A protein surface made mostly of loops poses an awkward chemical problem. Its exposed backbone amides, carbonyls and charged side chains are already well served by water, and a binder has to repay the cost of displacing that water while also covering the nonpolar side chains scattered among them. The site considered here, on a bacterial Cupin 2 conserved barrel domain-containing protein, was of this kind, with a short strand and a few helical residues among its loops. The binder was a nanobody. All structures and binding effects described here were predicted, and none was measured.

Target sequence: MQHSKPAPVFTDNRGSITDILAKVPLDAVTIIRSNKGVVRGNHYHKNTVQWIYLQSGRLKSLTQTGDAPVVAGILEPGDLLLTEALEKHAIIALEDSEFFVFTHGPRGGDGYEDDTYPLEIPLEAVEIKLQA

Starting nanobody: QVQLVESGGGLVQPGGSLRLSCVDSRSIVSSYVNNWYRQAPGKERELVAALTRSGRAYYADSVKGRFTISRDNAKNTVYLQMRDLKPEDTAVYYCNLDDSKRDISTPWGQGTQVTVSS

Here is the predicted structure of the unmutated complex.
Amino acid sequence: MQHSKPAPVFTDNRGSITDILAKVPLDAVTIIRSNKGVVRGNHYHKNTVQWIYLQSGRLKSLTQTGDAPVVAGILEPGDLLLTEALEKHAIIALEDSEFFVFTHGPRGGDGYEDDTYPLEIPLEAVEIKLQA
Amino acid sequence: QVQLVESGGGLVQPGGSLRLSCVDSRSIVSSYVNNWYRQAPGKERELVAALTRSGRAYYADSVKGRFTISRDNAKNTVYLQMRDLKPEDTAVYYCNLDDSKRDISTPWGQGTQVTVSS
């Protein structure tokens, strides 16, 4: 739903400093690598909030809240995507990609799976309006 | 370890039929959403059919009425029956199993080539 690119808070001839997230409670940080073509997600969470920060590669995001139209986005390196609780989401690797997931809520072990609810059909099917 | 094997492609004339198969030696296909994608030369891979865990089928407009996705649980096989094939159906066809509960993607198989030409 929320798609942004955090800007550097400081830049000079030595480099830059960028705060990806600030003043946000987190329970986990996870690094994920997806080979080109891999699809992740096609689910929602009731309690878990996630921020996806793309470090390298290129991702297509699909999100949907309720019966609203599916929203598609393209994540490039440095982009940050917020997937809120109850927001259906899928992430498709357009290239080999590495990204960080910052999580508030259940993550790791059995907690994440207990708060993960699979979709009936992939969001890609909804996006392109596959018909019964 | 999931390794999908697609088969059943070939060269066919317009109006012809083919049945594609997808077999996974380790996965029970009825536990997943089953998908068929295709990729024509120079184009992105596109989703053409999906079969839900409960057995409900969905199709892209370009293939609806001509393609049928199904599953044979006894043979642990997913099928794509293609009828009334057209030159624009020419592509490599891939199947995919979606385990969105565990956020575990299945690797792509090698695919099976379908070529429709007069």

Residues are numbered sequentially along each chain, without an antibody numbering scheme. In the starting model, the nanobody's CDR3 lay against target residues 40 to 43 and 113 to 118, while CDR2 and the nearby framework followed target residues 119 to 132. Each variant was built on the working design, the best found up to that point, and compared with it. Mutations always refer to the nanobody.

Asp98Tyr + Ser100Gln changed two CDR3 residues that hydrogen-bonded to the target's Asn42, with Ser100 also bonding to His43 through its backbone. The variant was predicted to bind far more weakly, and it could not be placed reliably on the target. Two larger side chains may have disrupted this polar junction, though neither could be blamed alone.

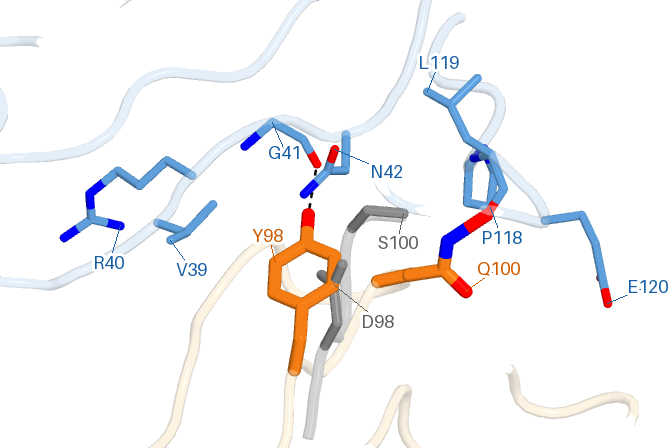
Ser100Gln + Asp98Tyr near target Gly41, Asn42 and Pro118, with old side chains in gray, new ones in orange and target residues in blue. The close-ups each come from a single predicted structure, whose polar contacts are dashed; a bond that most other predictions lack is treated as absent in the text.

Arg53Ile + Tyr58Thr + Asp98Ala + Ser100Val altered the same pair and two CDR2 residues. Arg53 had bonded to the target's Leu119 backbone, and Tyr58 had covered its Ile121, Leu130, Gln131 and Ala132. This was expected to be a much weaker binder, with no dependable binding geometry. Giving up contacts in both loops at once was a plausible cause.

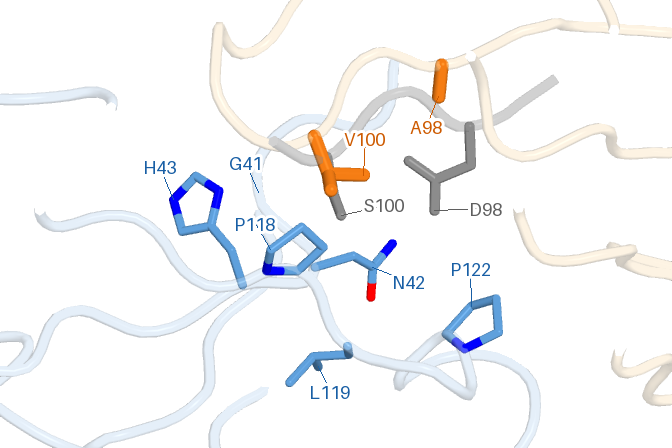
Ser100Val + Asp98Ala beside target Asn42, His43 and Pro118.

Asn35Ser + Ala50Ser + Asp98Glu + Ser105Lys lengthened the acid bonded to target Asn42 and changed three peripheral residues. Asn35 in CDR1 and Ala50 in CDR2 had grazed the target's Pro122, Ala50 also its Leu130, and Ser105 in CDR3 its Val38 and Val39. The combination was expected to reduce affinity sharply. No convincing complex emerged to show which change mattered.

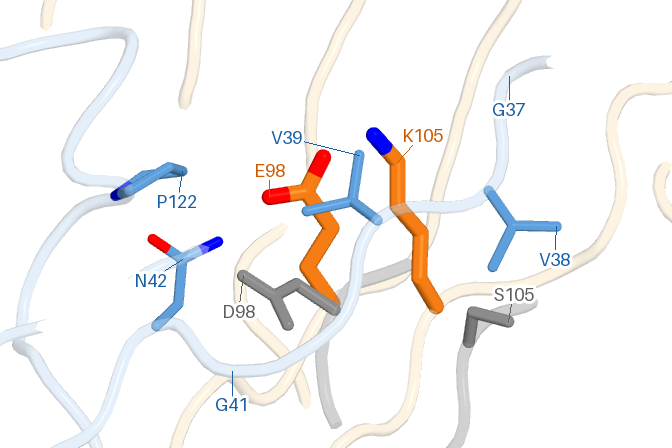
Asp98Glu + Ser105Lys, overlaid on the earlier pose, near target Val38, Val39 and Asn42.

Tyr58Arg + Tyr59Gln + Ser100Phe + Ser105Ile replaced both CDR3 serines, the ring covering target Ile121 and Leu130, and its neighbor Tyr59, which shared a backbone hydrogen bond with target Gln131. The variant scored far below the working design, and its placement was uncertain. A charged arginine may have suited the nonpolar patch poorly, but it was only one of four changes.

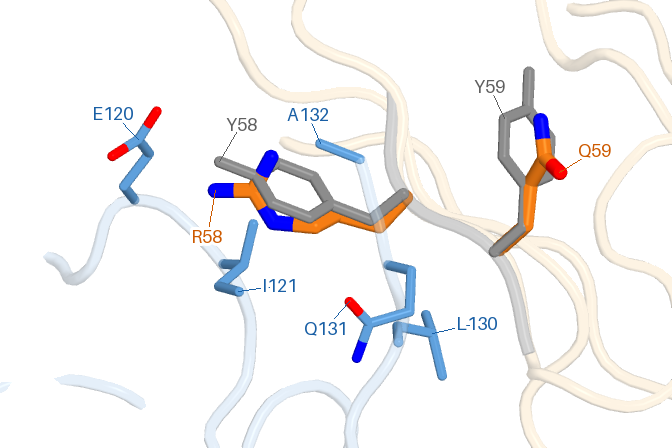
Tyr58Arg + Tyr59Gln, overlaid on the earlier pose, with target Ile121, Leu130 and Gln131.

Ser105Pro changed only the serine that brushed the target's Val38 and Val39. Predicted binding stayed about level, and the mutation was not kept. Proline rested against Val38 and Arg40, so the position could accept a rigid ring, but the closer contact brought no evident benefit.

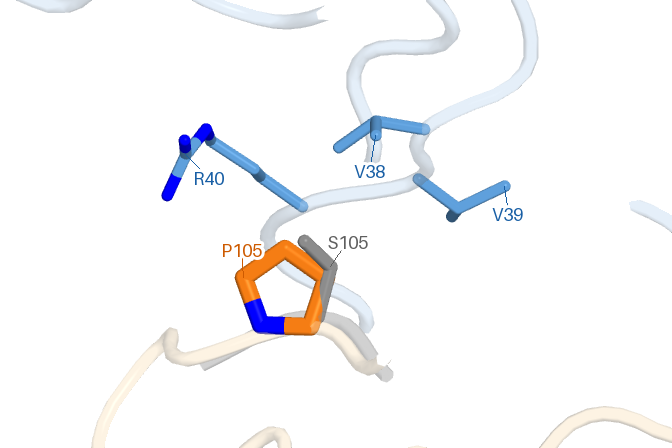
Ser105Pro alongside target Val38, Val39 and Arg40.

Thr52Gln + Tyr58Lys + Tyr59Met + Asp98His replaced the CDR2 threonine lying against target Glu120, both tyrosines near Gln131, and the acid at Asn42. These mutations were predicted to diminish binding greatly, and the model offered no trustworthy orientation. Position 58 had again received a charge next to nonpolar side chains, a possible contributor that was not isolated.

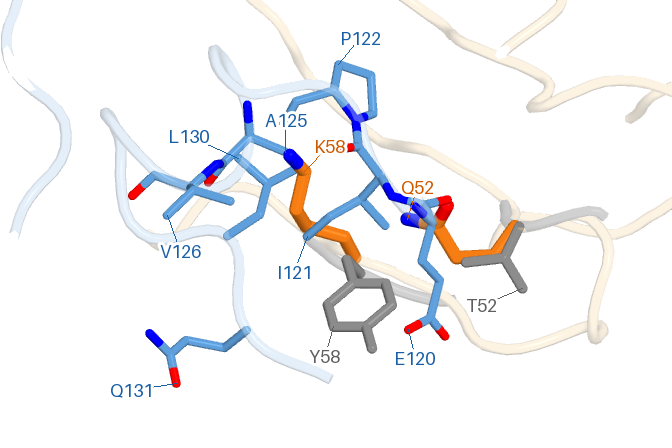
Tyr58Lys + Thr52Gln, overlaid on the earlier pose, near target Glu120, Ile121 and Leu130.

Asp98Glu, on its own, added one methylene to the side chain bonded to the target's Asn42. It was expected to enhance affinity and became the working design. Glutamate kept the hydrogen bond and also lay against Asn42, suggesting that extra reach helped in this version of the loop. The earlier variant containing Asp98Glu had therefore probably suffered from its other mutations or their combination.

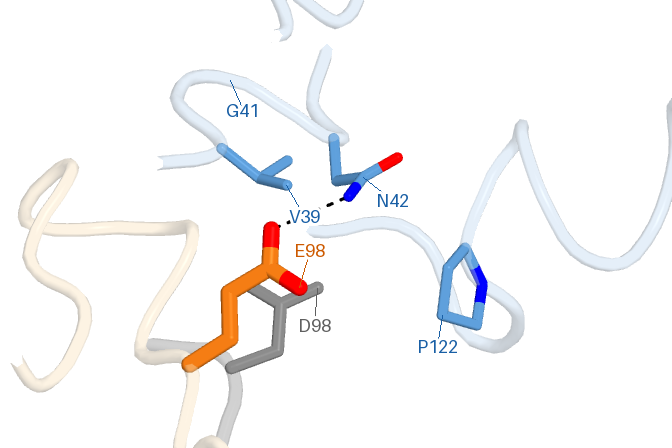
Asp98Glu with target Val39, Gly41 and Asn42.

Ala57Leu enlarged a CDR2 residue that made only glancing contact with target Gln131 and Ala132. The variant was predicted to bind much more weakly, with no reliable pose. Such slight contacts did not explain the loss; leucine may instead have disturbed the shape of CDR2.

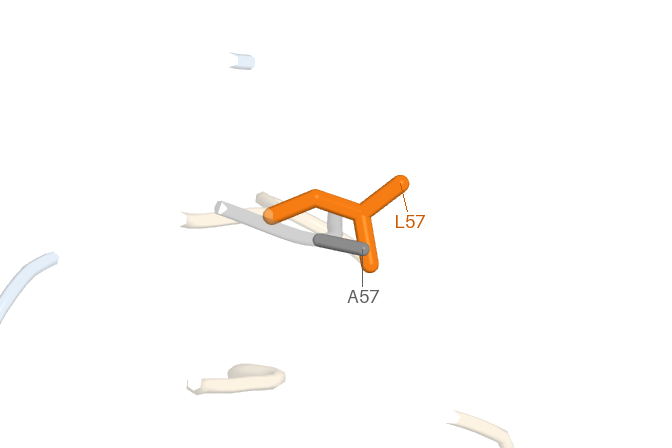
Ala57Leu overlaid on the earlier pose, with no target residue near enough to be drawn.

Val33Leu + Tyr59Thr + Glu98Tyr + Asp103Tyr involved all three CDRs. Val33 had touched the target's Pro122, Tyr59 had bonded to Gln131 and Glu98 to Asn42, and Asp103 had bonded to the Gly41 backbone while contacting Arg40 and His43. The variant scored far below the working design and had no well-defined placement. Exchanging two acids for bulky rings may have crowded the target's loop.

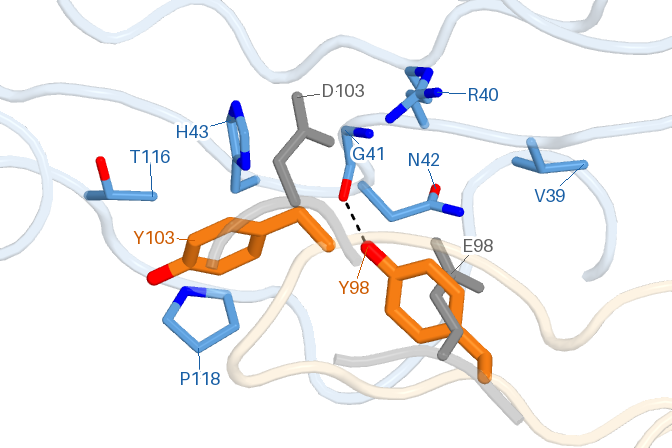
Asp103Tyr + Glu98Tyr near target Arg40, Gly41, Asn42 and His43.

Val33Ala + Arg56Lys + Tyr59His + Ser100Tyr shortened the valine at target Pro122, swapped a CDR2 arginine that had no lasting contact, and replaced the residues bonded to Gln131 and to Asn42 and His43. This was expected to be a stronger binder, and all four mutations were carried forward.

Tyr100 kept the backbone bond to His43 and spread across the target's Asn42, Pro118 and Pro122. His59 preserved the backbone bond to Gln131, Lys56 brushed Ala132, and Ala33 lost steady contact. Glu98 left Asn42, and framework Tyr37 lost a hydrogen bond to target Glu124. Aromatic rings fit well against prolines, making Tyr100 an attractive explanation, although its contribution was not separated from the others.

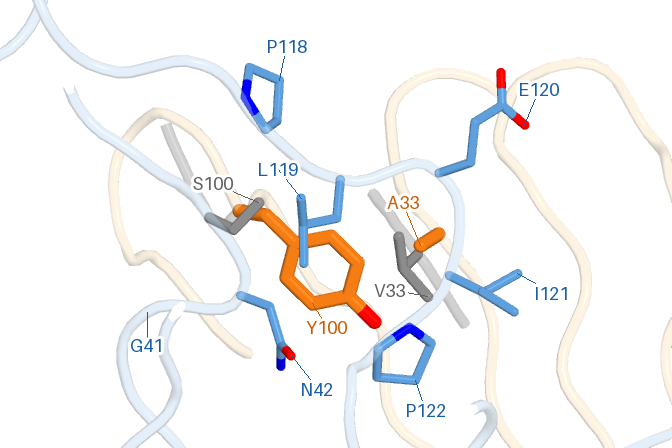
Ser100Tyr + Val33Ala with target Asn42, Pro118 and Pro122.

Lys101Arg exchanged the CDR3 lysine that bonded to the backbones of target Glu113 and Thr116 and lay along Thr116 and Pro118. It was expected to reduce affinity and was dropped. Arginine formed a salt bridge with the target's Asp114, and Tyr37 regained its bond, but the bond to Thr116 disappeared. Lysine's compact ammonium group probably fitted the backbone carbonyls better than a flat guanidinium did.

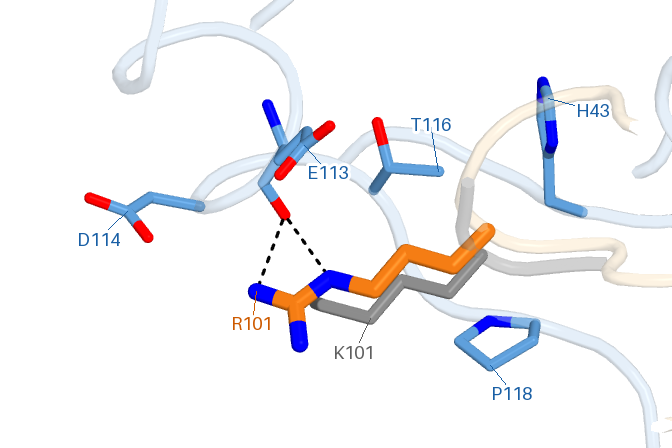
Lys101Arg among target Glu113, Asp114, Thr116 and Pro118.

Ala50Pro + Arg53Pro + Lys56Arg + Ser105Leu replaced Arg53, which by then rested on target Pro118, and three residues in light contact: Ala50 with Pro122 and Leu130, Lys56 with Ala132, and Ser105 with Val39. The variant was predicted to bind far more weakly, and no credible arrangement was found. Proline restricts the backbone and lacks an amide hydrogen, so two of them may have distorted CDR2.

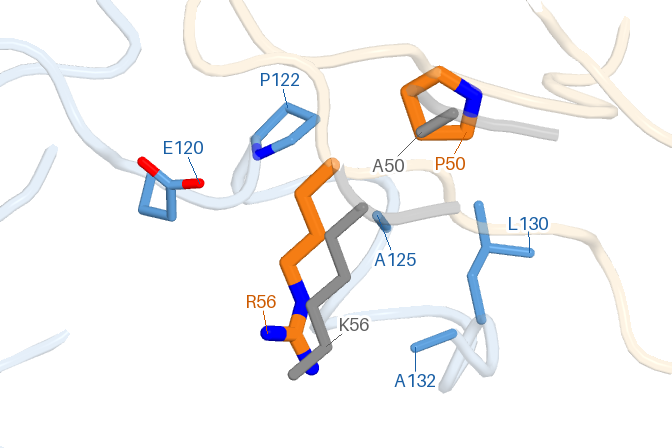
Ala50Pro + Lys56Arg near target Pro122, Leu130 and Ala132.

Tyr58His put a smaller, more polar ring where tyrosine had covered the target's Ile121, Leu130, Gln131 and Ala132. It was predicted to diminish binding and was set aside. Histidine touched the same residues, while framework Lys64 lost its bond to the Ala132 backbone. The patch probably preferred a less polar partner.

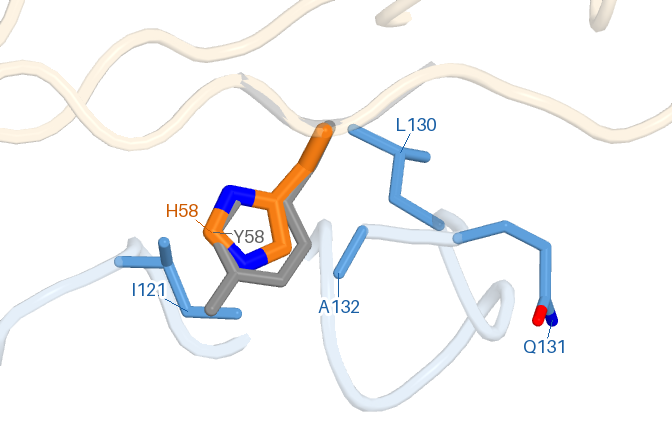
Tyr58His against target Ile121, Leu130, Gln131 and Ala132.

Arg53Ile removed the long side chain resting on target Pro118. The variant scored about the same as the working design, which was retained. Isoleucine made no persistent contact, and the bond from Lys64 to Ala132 vanished here too. Neither interaction appeared essential, which suggested that the loss with His58 owed more to the histidine itself.

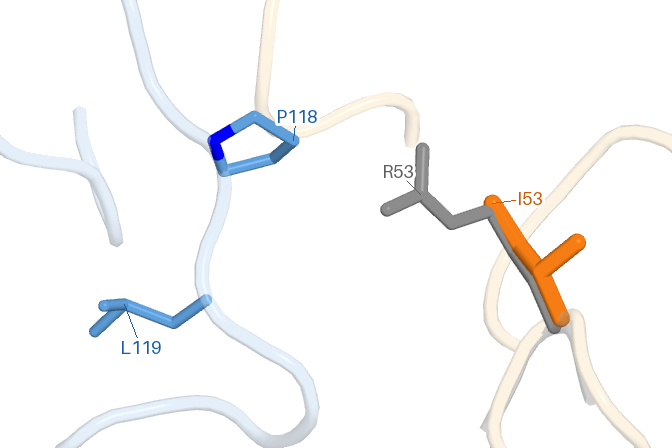
Arg53Ile near target Pro118 and Leu119.

Tyr58Leu + Glu98Ala replaced the ring on the Ile121 and Leu130 patch and trimmed a glutamate that now only skimmed the target's Val39. The pair was predicted to boost binding and gave the new working design.

Leu58 covered the same residues as tyrosine, and Ala98 had no steady contact. Tyr37 recovered its bond to target Glu124, framework Leu47 gained contact with Ile128, and Thr52 bonded to Glu120. Leucine may have seated better on the aliphatic patch, or removing an unpaired charge may have lowered the cost of shedding water. Either way, the acid that had helped alongside Ser100 appeared dispensable alongside Tyr100.

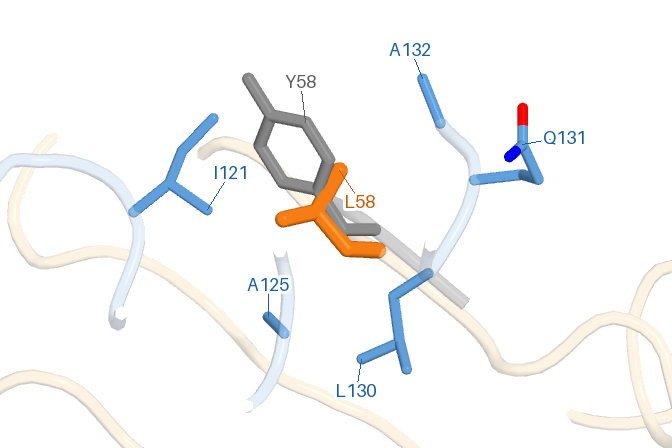
Tyr58Leu with target Ile121, Ala125 and Leu130.

His59Tyr + Tyr100Gly restored the original residue opposite target Gln131 and removed the ring spanning Asn42, Pro118 and Pro122. This was expected to be a far weaker binder. Both positions kept their backbone bonds, but the ring's contacts were gone, and new contacts from the nanobody's Arg53, Ser54 and Ser105 did not compensate. The missing ring, perhaps together with glycine's flexibility, was the likelier cause.

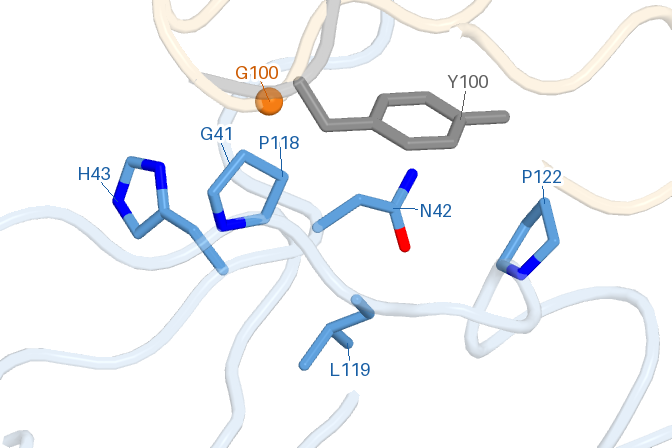
Tyr100Gly near target Asn42, His43, Pro118 and Pro122.

His59Asn + Tyr100Trp revisited the residue bonded to target Gln131 and the ring across the two prolines. The variant scored far below the working design. Both backbone bonds survived and Lys64 gained a bond to Gln131, but tryptophan reached Asn42 and Pro122 without Pro118, and Leu47 lost Ile128. The larger ring may have fitted poorly, though an effect of Asn59 could not be excluded.

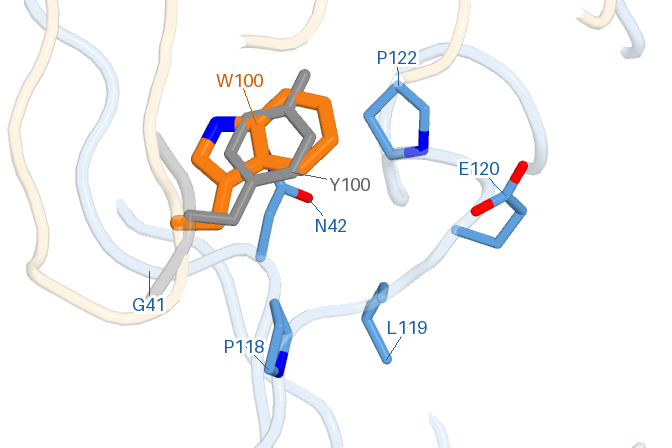
Tyr100Trp beside target Asn42, Pro118 and Pro122.

Ser54Ala + Tyr100Asp + Arg102Pro + Asp103Asn replaced a CDR2 serine bonded to target Glu120 and three CDR3 residues: the tyrosine on the prolines, an arginine salt-bridged to Glu113, and the aspartate at Arg40 and Gly41. The set was expected to reduce affinity greatly and was not adopted.

Ala54 bonded to Glu120 through its backbone, Asp100 kept His43 and Pro118 but lost Asn42 and Pro122, Pro102 met the target's Tyr112, and Asn103 only grazed Glu113. Lys101 lost both hydrogen bonds and Leu58 left Ile121. New contacts from Ala33, Tyr37 and Arg53 apparently could not offset the disruption of CDR3's polar network.

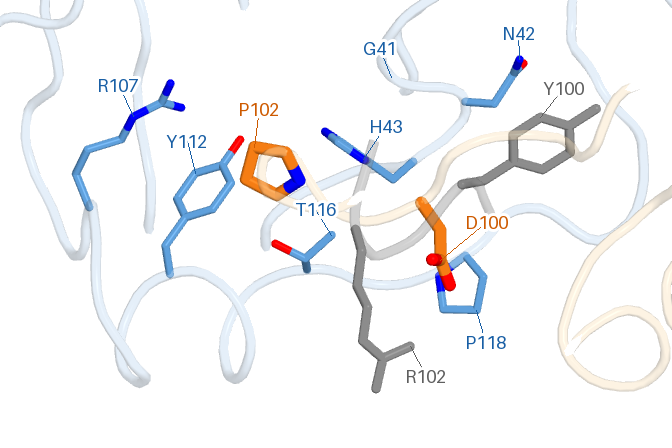
Tyr100Asp + Arg102Pro near target Asn42, His43, Tyr112 and Pro118.

The best design overall was thus the one produced by Tyr58Leu + Glu98Ala. Relative to the start it carried Val33Ala + Arg56Lys + Tyr58Leu + Tyr59His + Asp98Ala + Ser100Tyr. It was predicted to bind far more tightly than the starting nanobody, with a confidently modelled interface.

Final nanobody: QVQLVESGGGLVQPGGSLRLSCVDSRSIVSSYANNWYRQAPGKERELVAALTRSGKALHADSVKGRFTISRDNAKNTVYLQMRDLKPEDTAVYYCNLADYKRDISTPWGQGTQVTVSS

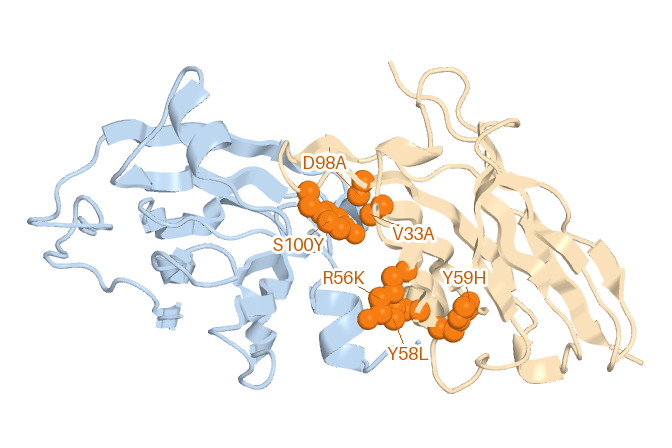
The final complex, with the target in pale blue, the nanobody in pale orange and side chains that differ from the start as orange spheres.

For this target, the predictions favored two areas of nonpolar contact surrounded by well-placed hydrogen bonds. Tyrosine at nanobody position 100 spanned the target's Asn42, Pro118 and Pro122, while leucine at 58, with framework Leu47, covered the region around Ile121, Ile128 and Leu130. In CDR3, the favored polar residues were lysine at 101 for the Glu113 and Thr116 backbones, arginine at 102 for the Glu113 carboxylate, and aspartate at 103 beside Arg40 and Gly41, although only the lysine was tested alone. The hydroxyls of Thr52 and Ser54 served target Glu120, and that of Tyr37 served Glu124. Position 59 held Gln131 through its backbone, while Lys64 and Trp108 bonded to the backbones of target Ala132 and Gly37.

Positions 53 and 105 showed some tolerance, and alanine sufficed at 98 once Tyr100 was present. The single mutations argued against leucine at 57, histidine at 58 and arginine at 101. With less certainty, because they came in combinations, the predictions also disfavored charges at 58, prolines in CDR2, bulky rings at 98 and 103, and replacing Tyr100 with a much smaller or larger residue.